# Shaping a minibinder against a glyoxalase-family protein

Our target was a glyoxalase/bleomycin resistance protein/dioxygenase from Paenibacillaceae. The site lay across several strands and their neighboring loops, where hydrophobic side chains mixed with a few acidic ones.

Here was the target sequence: MNEQPQGQEASKPSSPIKSKIGSVFVPVKDIERARSWYCKVLGLNEADCEILFGHLCPLPMEGTGILLDMMPMWGGDKPGGPPSIETPAFMLMTGNLQGSFDYLKELGAEFVTEIENNHWFVVKDPDGNKLMICGERE

And here was our starting design, a helical minibinder of 85 residues: SEQEELEAIVARDYGEEALSALRYLLREAAKAAKRLRANPDDEDAKGEILDIEYGLIFLIMDAHQEGKSFTSAQIRLLLRVAKSQ

Predicted starting complex, target first:
Amino acid sequence: MNEQPQGQEASKPSSPIKSKIGSVFVPVKDIERARSWYCKVLGLNEADCEILFGHLCPLPMEGTGILLDMMPMWGGDKPGGPPSIETPAFMLMTGNLQGSFDYLKELGAEFVTEIENNHWFVVKDPDGNKLMICGERE
Amino acid sequence: SEQEELEAIVARDYGEEALSALRYLLREAAKAAKRLRANPDDEDAKGEILDIEYGLIFLIMDAHQEGKSFTSAQIRLLLRVAKSQ
Repeated sequence: MNEQPQGQEASKPSSPIKSKIGSVFVPVKDIERARSWYCKVLGLNEADCEILFGHLCPLPMEGTGILLDMMPMWGGDKPGGPPSIETPAFMLMTGNLQGSFDYLKELGAEFVTEIENNHWFVVKDPDGNKLMICGERE
Repeated sequence: SEQEELEAIVARDYGEEALSALRYLLREAAKAAKRLRANPDDEDAKGEILDIEYGLIFLIMDAHQEGKSFTSAQIRLLLRVAKSQ
């Protein structure tokens, strides 16, 4: 049985969309409170995290950035504010998983899990968004 | 002017595509602002302002993704120019 596979390339789908995440949007109800909390968690200086137009706060992170966003077009203009991230959608990385857990406990963060598999845990931000904190491999 | 200063900085430090995007956003901001001055209840113009605000944020975030972060002074200049429309 002779296969015909010599040199035939199955083309990958052609797409103008890049395989790259630009930014992650985090819905928040109180932009100043959110900025303060995320700066504490991520070790950022609030002076470097300008609140723009009263409802947006880009965080100067390594690589893909977070935009804190009051979501005026997505329910943020309603009583109760925008919906929260109900399942973790991205990971925040740490080189010291236990230290991060202890630090967030000292900050009074609400934990969704304990440390799982010596690898990750989940906390909530002040607006109920679930954030995974994930240990880097050695 | 402050707008000319901002455009020169963007062209010099962030490139021609960023400058083109900035000019488009500022032109659209002026149009939407004019509509709102004529009718403060113009909901379509309010929606355009929100779109433009996101466009300006995306300029900042795109530059950051490329390793070309706007300084705090440049962000404040951008805010002043945007509000002057």

The binder met the target with its third and fourth helices. Each trial made an edit to the best design so far, which we will call the parent. Every structure and outcome you will meet was a computed prediction, and none was measured in a laboratory.

## Trial 1: F58R

We began in helix 3, where F58R replaced a binder phenylalanine that rested against target F25. Were the binder to take on this edit, the prediction went, binding would stay about the same, so the starting design remained the parent.

The arginine only grazed target G22 and S23, while binder I57 reached target P58 and binder M61 reached target G65. Those gains may have offset the lost aromatic contact.

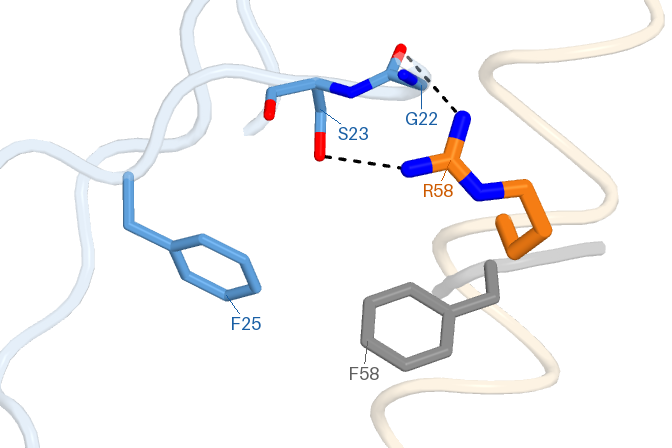
F58R near target G22, S23 and F25, with the old side chain in gray, the new one in orange and target residues in blue. Each close-up shows one of several predicted models, with close polar atoms joined by dashes; the text follows the consensus of the predictions, so the two can differ.

## Trial 2: Y54I

Binder Y54, also in helix 3, touched target H55, L56, D69 and M73 and hydrogen-bonded to D69. Predicted affinity after Y54I was greatly reduced, and the edit was dropped.

The variant could not be placed reliably on the target, so we had no new contacts to read. Isoleucine presumably lacked both the reach of the ring and the hydroxyl needed for that bond.

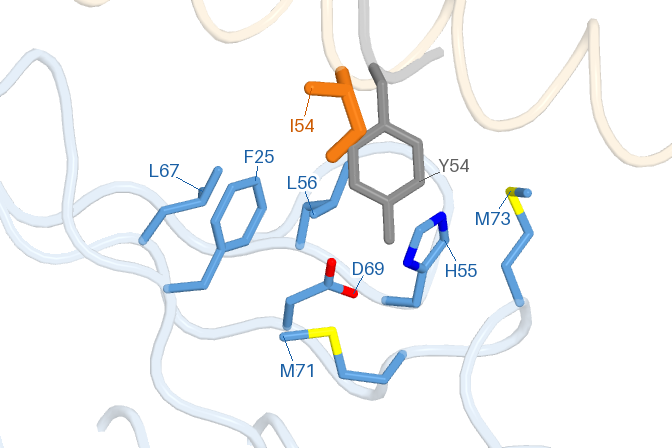
Y54I with target H55, L56, D69 and M73.

## Trial 3: R76E

R76E reversed the charge of a helix 4 arginine that only brushed target E50. The predicted affinity showed no real departure from the parent, which stayed in place.

The glutamate sat close to the like charge of target E50, while binder Y54 gained contacts with target F25 and L67. Perhaps the repulsion was mild, or packing elsewhere balanced it.

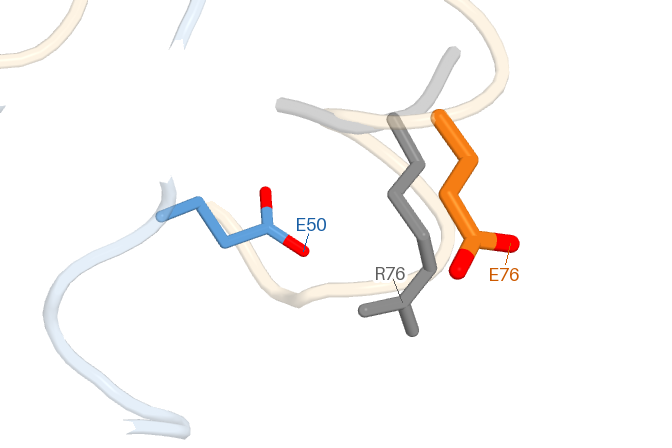
R76E beside target E50.

## Trial 4: Y54K

Y54K put a lysine in place of the binder tyrosine that lay against target H55, L56 and M73 and bonded to D69. Modelled binding after this edit was far weaker, and the tyrosine stayed.

No trustworthy arrangement of the complex emerged. You might expect lysine to pair with target D69, but a flexible, charged chain apparently could not stand in for a broad ring among hydrophobic neighbors.

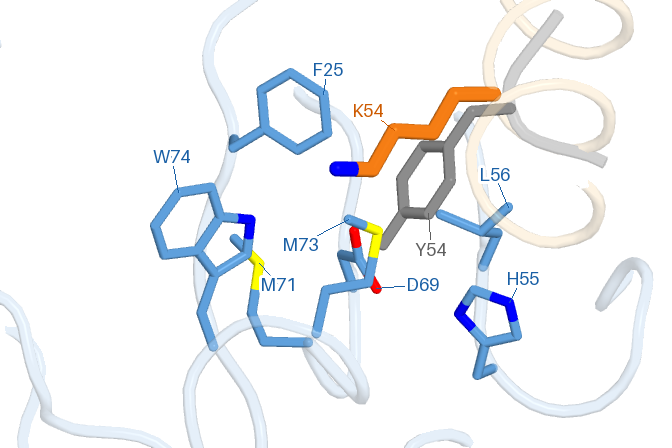
Y54K with target H55, L56, D69, M73 and W74.

## Trial 5: L79E

Over in helix 4, binder L79 leaned on the target loop residues L52 and F53. For this binder, L79E was predicted to help binding greatly, and the variant became the parent.

The glutamate kept both contacts and added a hydrogen bond to the backbone of target F53. Binder S72 met target E50, and binder A82 met target F53 as binder L56 and I57 let go of it. The likely lesson was that glutamate could pack with its carbon stem while its tip anchored the loop.

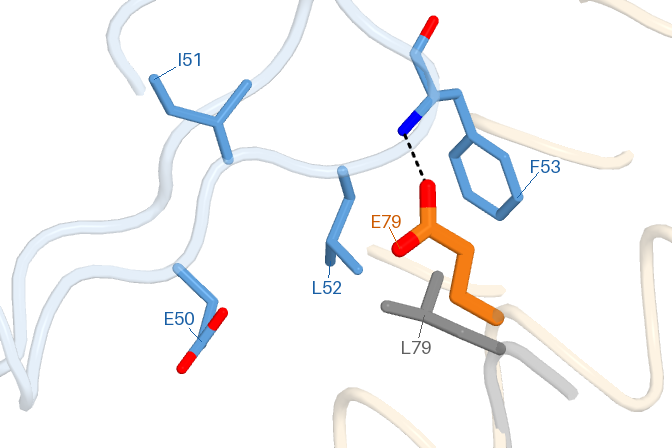
L79E with target E50, I51, L52 and F53.

## Trial 6: E53Q

E53Q removed the charge from a helix 3 glutamate that touched target F53 and hydrogen-bonded to target H55. In models of the complex, the variant bound about as favorably as the parent, and it was not carried forward.

Glutamine preserved both interactions, suggesting that a hydrogen-bonding group was enough here, with or without a charge.

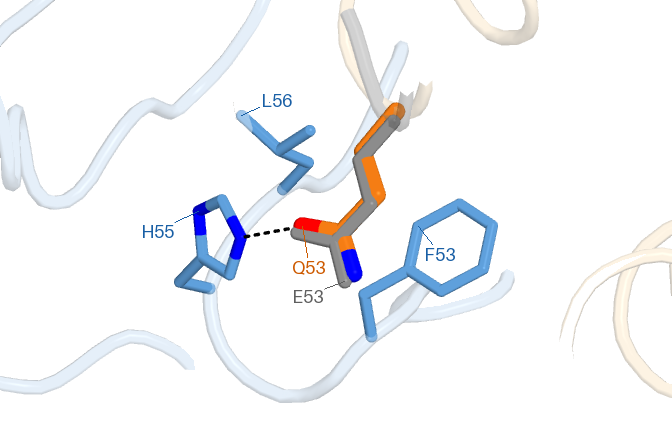
E53Q with target F53, H55 and L56.

## Trial 7: D51K

Binder D51, in helix 3, made only glancing contact with target M73. Were it to become lysine, the expected result was an improvement in binding, and so D51K joined L79E in the parent.

The lysine lay against target M73, as did binder L50. Binder Y54 gained packing and a hydrogen bond with target W74, though it gave up packing on target L56 and D69. Lysine's longer carbon chain probably offered the methionine a better surface than a short carboxylate could.

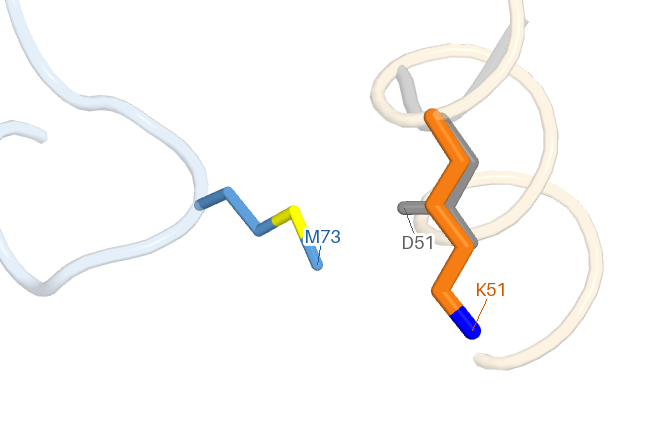
D51K beside target M73.

## Trial 8: E79Y

E79Y exchanged the binder glutamate that touched target L52 and F53 and bonded to the backbone of F53. Computed affinity after the edit was sharply reduced, so the parent kept its glutamate.

Tyrosine still touched both residues, but the backbone bond vanished, along with the packing of binder S72 on target E50. Leucine and tyrosine had now both packed here without that bond, which pointed to it as the source of glutamate's advantage.

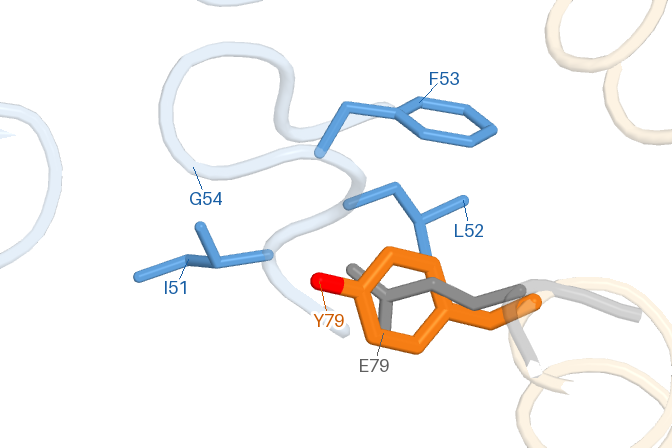
E79Y with target I51, L52, F53 and G54.

## Trial 9: I57W

Binder I57, in helix 3, sat in a hydrophobic patch formed by target L52, L56, P58 and L67. With I57W, predicted affinity showed a steep decline from the parent, and the edit was set aside.

Tryptophan reached target S23 and F25 but left target L56. Meanwhile binder F58 lost target F25, and binder M61 lost target P58 and G65. The large ring seemed to win its contacts by crowding out its neighbors.

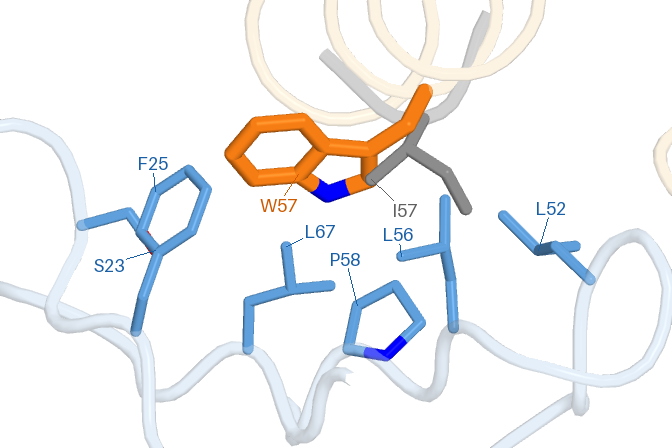
I57W with target S23, F25, L52, L56, P58 and L67.

## Trial 10: I57V

I57V trimmed one carbon from that same isoleucine, lodged among target L52, L56, P58 and L67. Binding after the edit was predicted to be stronger, and the parent now carried D51K/I57V/L79E.

Valine held on to all those partners, and binder Y54 regained its contact with target L56. Taken with the tryptophan result, this suggested a tight space where a compact side chain let the helix settle.

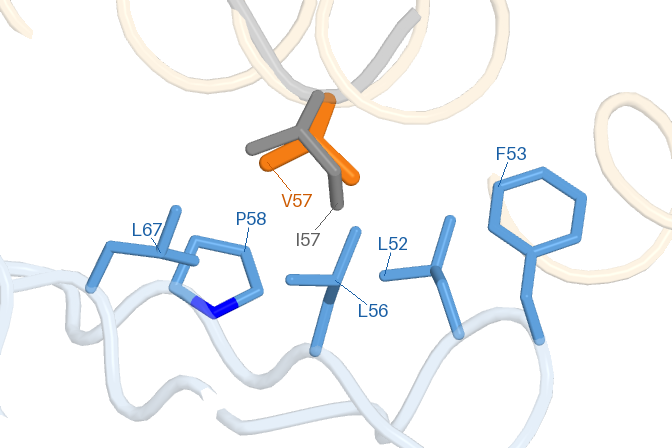
I57V with target L52, L56, P58 and L67.

## Trial 11: F58D

F58D put a short acid in place of the binder ring that rested on target F25. For this binder, the edit hindered modelled binding and was not kept.

Aspartate found no lasting partner. Binder Y54 lost its hold on target W74, and binder I60 lost target L52. Since arginine had been tolerated in an earlier parent, losing the ring was probably not the whole story; aspartate's shortness or negative charge may have mattered too.

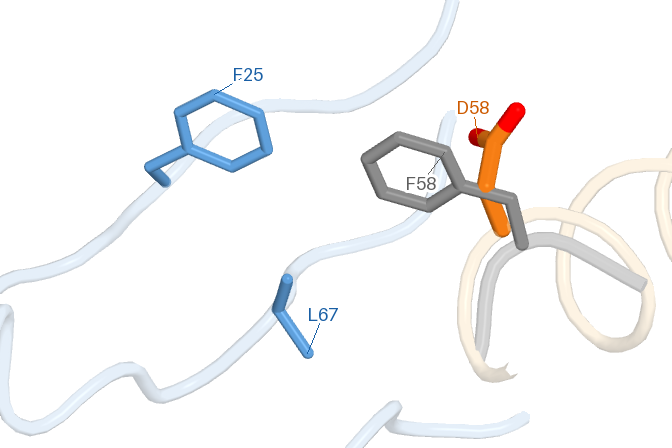
F58D with target F25 and L67.

## Trial 12: H64N

Near the end of helix 3, binder H64 touched target P60 and hydrogen-bonded to the backbone of target M61. In the computed complex, the H64N variant bound about as well as the parent, which was retained.

Asparagine made the same contacts. Its amide could apparently do the job of a histidine ring nitrogen.

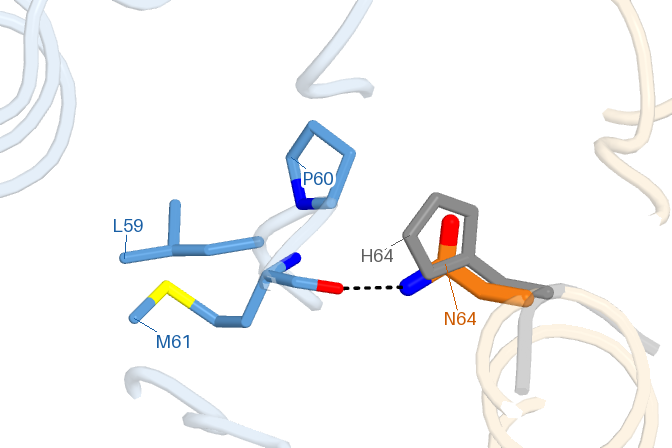
H64N with target L59, P60 and M61.

## Trial 13: E53L

We returned to binder E53, with its contact to target F53 and its bond to target H55. Were the binder to adopt E53L, the predicted result was weaker binding, so the glutamate stayed.

Leucine still lay against target F53 but could not bond to the histidine. Glutamine had kept that bond at no apparent cost, making its loss the likeliest explanation.

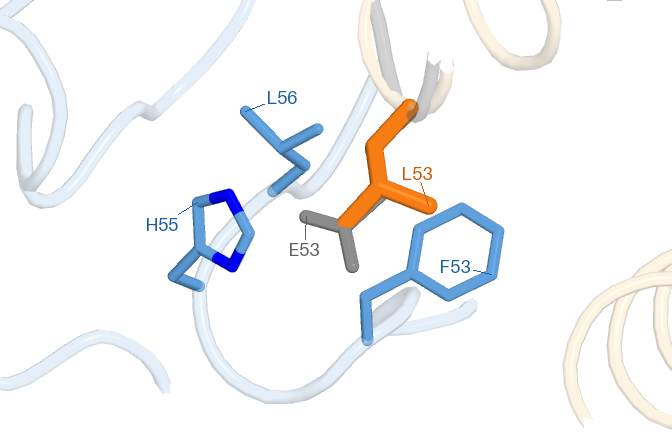
E53L with target F53, H55 and L56.

## Trial 14: Y54Q

By now binder Y54 touched target F25, L56, L67, D69, M73 and W74, with hydrogen bonds to D69 and W74. Expected affinity after Y54Q was reduced, and the parent stood.

Glutamine merely skimmed target L56 and M73, and binder K51 lost target M73. A polar tip alone seemed insufficient without a ring to fill the space and position it.

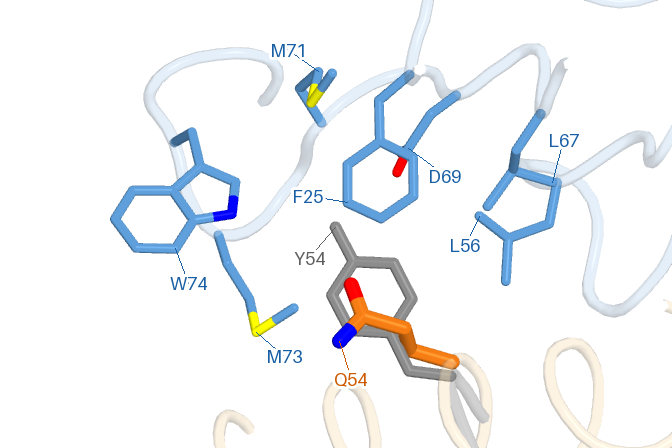
Y54Q with target F25, L56, L67, D69, M73 and W74.

## Trial 15: F58Y

F58Y added just a hydroxyl to the binder ring beside target F25. The prediction was a decline in affinity from the parent, so phenylalanine was retained.

Tyrosine kept the contact with target F25. Binder Y54, however, picked up target P72 while losing target F25, L67 and its bond to W74. As with aspartate at this position, the cost may have come from disturbing Y54, one helical turn away.

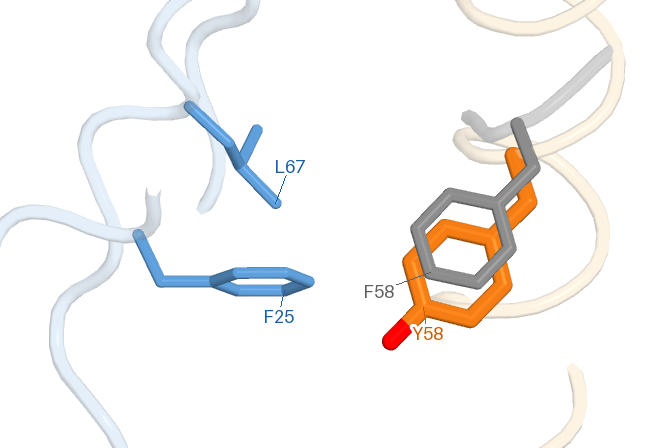
F58Y with target F25 and L67.

## Trial 16: Y54D

Y54D placed an acid where the binder tyrosine spanned target F25, L56, L67 and M73 and bonded to target D69 and W74. Computed binding after the edit was weaker, and it was discarded.

The aspartate lost those interactions and sat near the negative charge of target D69, while binder I60 slipped off target L52. Lost packing and repulsion probably both contributed.

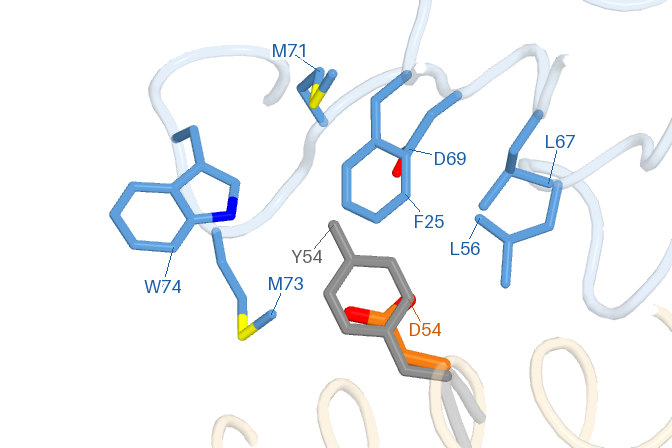
Y54D with target F25, L56, L67, D69, M73 and W74.

## Trial 17: H64I

H64I swapped out the binder histidine that met target P60 and bonded to the backbone of target M61. For this binder, the edit was expected to hinder binding, and the histidine remained.

Isoleucine preserved the proline contact but lost the bond. Set beside asparagine, which kept both, it suggested that the target's loop needed a polar partner here.

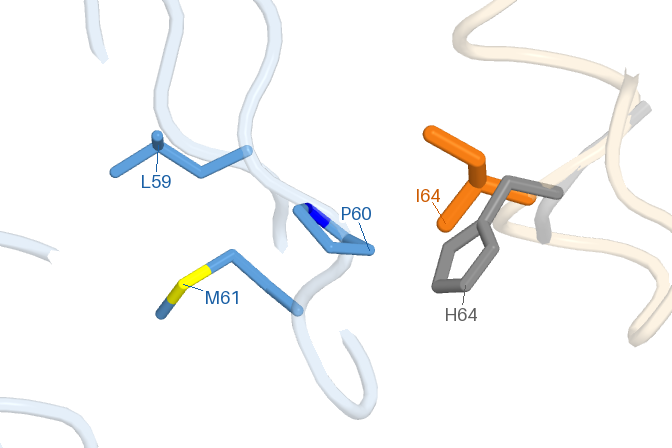
H64I with target L59, P60 and M61.

## Trial 18: S72K

Early in helix 4, binder S72 lay against target E50 and hydrogen-bonded both to it and to the backbone of target A47. In the modelled complex, the S72K variant bound about as favorably as the parent and did not replace it.

Lysine traded those bonds for a salt bridge with target E50, and binder Y54 lost contact with target M73. The gains and losses plausibly cancelled.

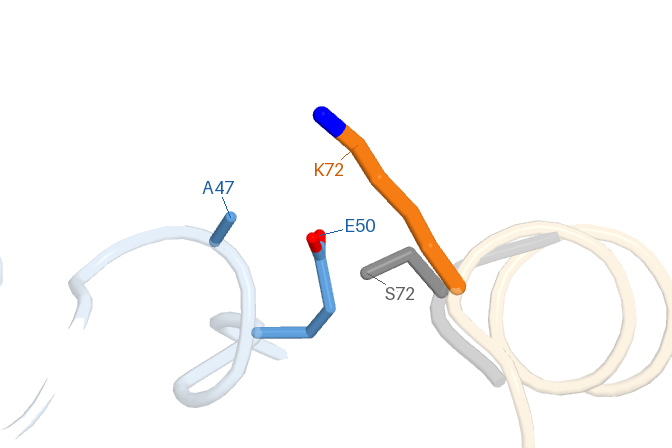
S72K with target A47 and E50.

## Trial 19: S72D

S72D brought a negative charge to the binder position where serine bonded to target A47 and E50. Were the binder to take it on, the predicted result was a drop in binding, and serine was kept.

Aspartate made neither bond and sat near target D48 and E50. This acidic stretch had accommodated a neutral hydroxyl and a positive amine, so repulsion likely added to the cost of the missing bonds.

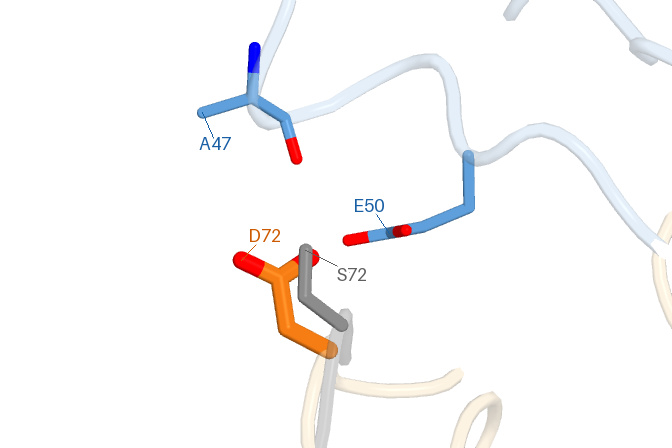
S72D with target A47 and E50.

## D51K/I57V/L79E and what the target wanted

The best design overall carried D51K/I57V/L79E. It was predicted to bind far better than the start, with a confidently modelled interface.

Here was its sequence: SEQEELEAIVARDYGEEALSALRYLLREAAKAAKRLRANPDDEDAKGEILKIEYGLVFLIMDAHQEGKSFTSAQIRLLERVAKSQ

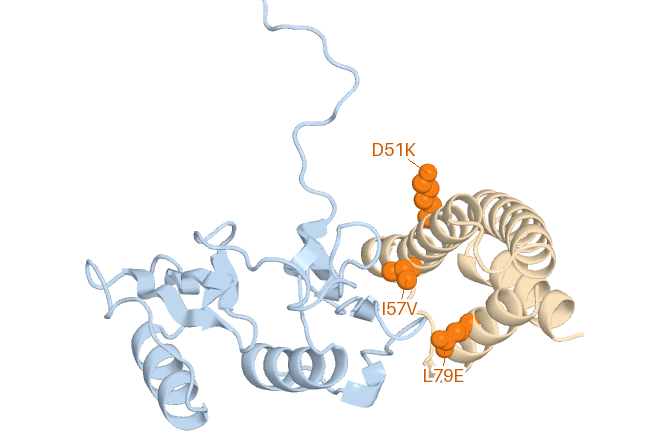
The whole final complex, with the target in pale blue, the binder in pale orange and the side chains of D51K/I57V/L79E as orange spheres.

So what did the predictions favor? At the center of helix 3, they favored tyrosine at binder position 54, combining broad packing with hydrogen bonds to target D69 and W74. Around it they preferred a compact valine at 57 and a lysine at 51 long enough to lie along target M73. Phenylalanine suited binder position 58, although arginine matched it in the starting design.

Around that core, they favored hydrogen bonds. The clearest case was glutamate at binder position 79, reaching the backbone of target F53. Glutamate or glutamine at binder position 53 served target H55, and histidine or asparagine at binder position 64 served the backbone of target M61. Serine or lysine at binder position 72 suited target E50.

They disfavored every replacement tried for binder Y54, tryptophan's bulk at 57, aspartate or tyrosine at 58, and side chains that kept the packing but gave up the hydrogen bond at 53, 64 or 79. Acids facing target acids were costly at binder positions 54 and 72, though one was tolerated at 76 in the starting design. Overall, the predictions favored a snug hydrophobic center with well-placed hydrogen bonds to the surrounding loops.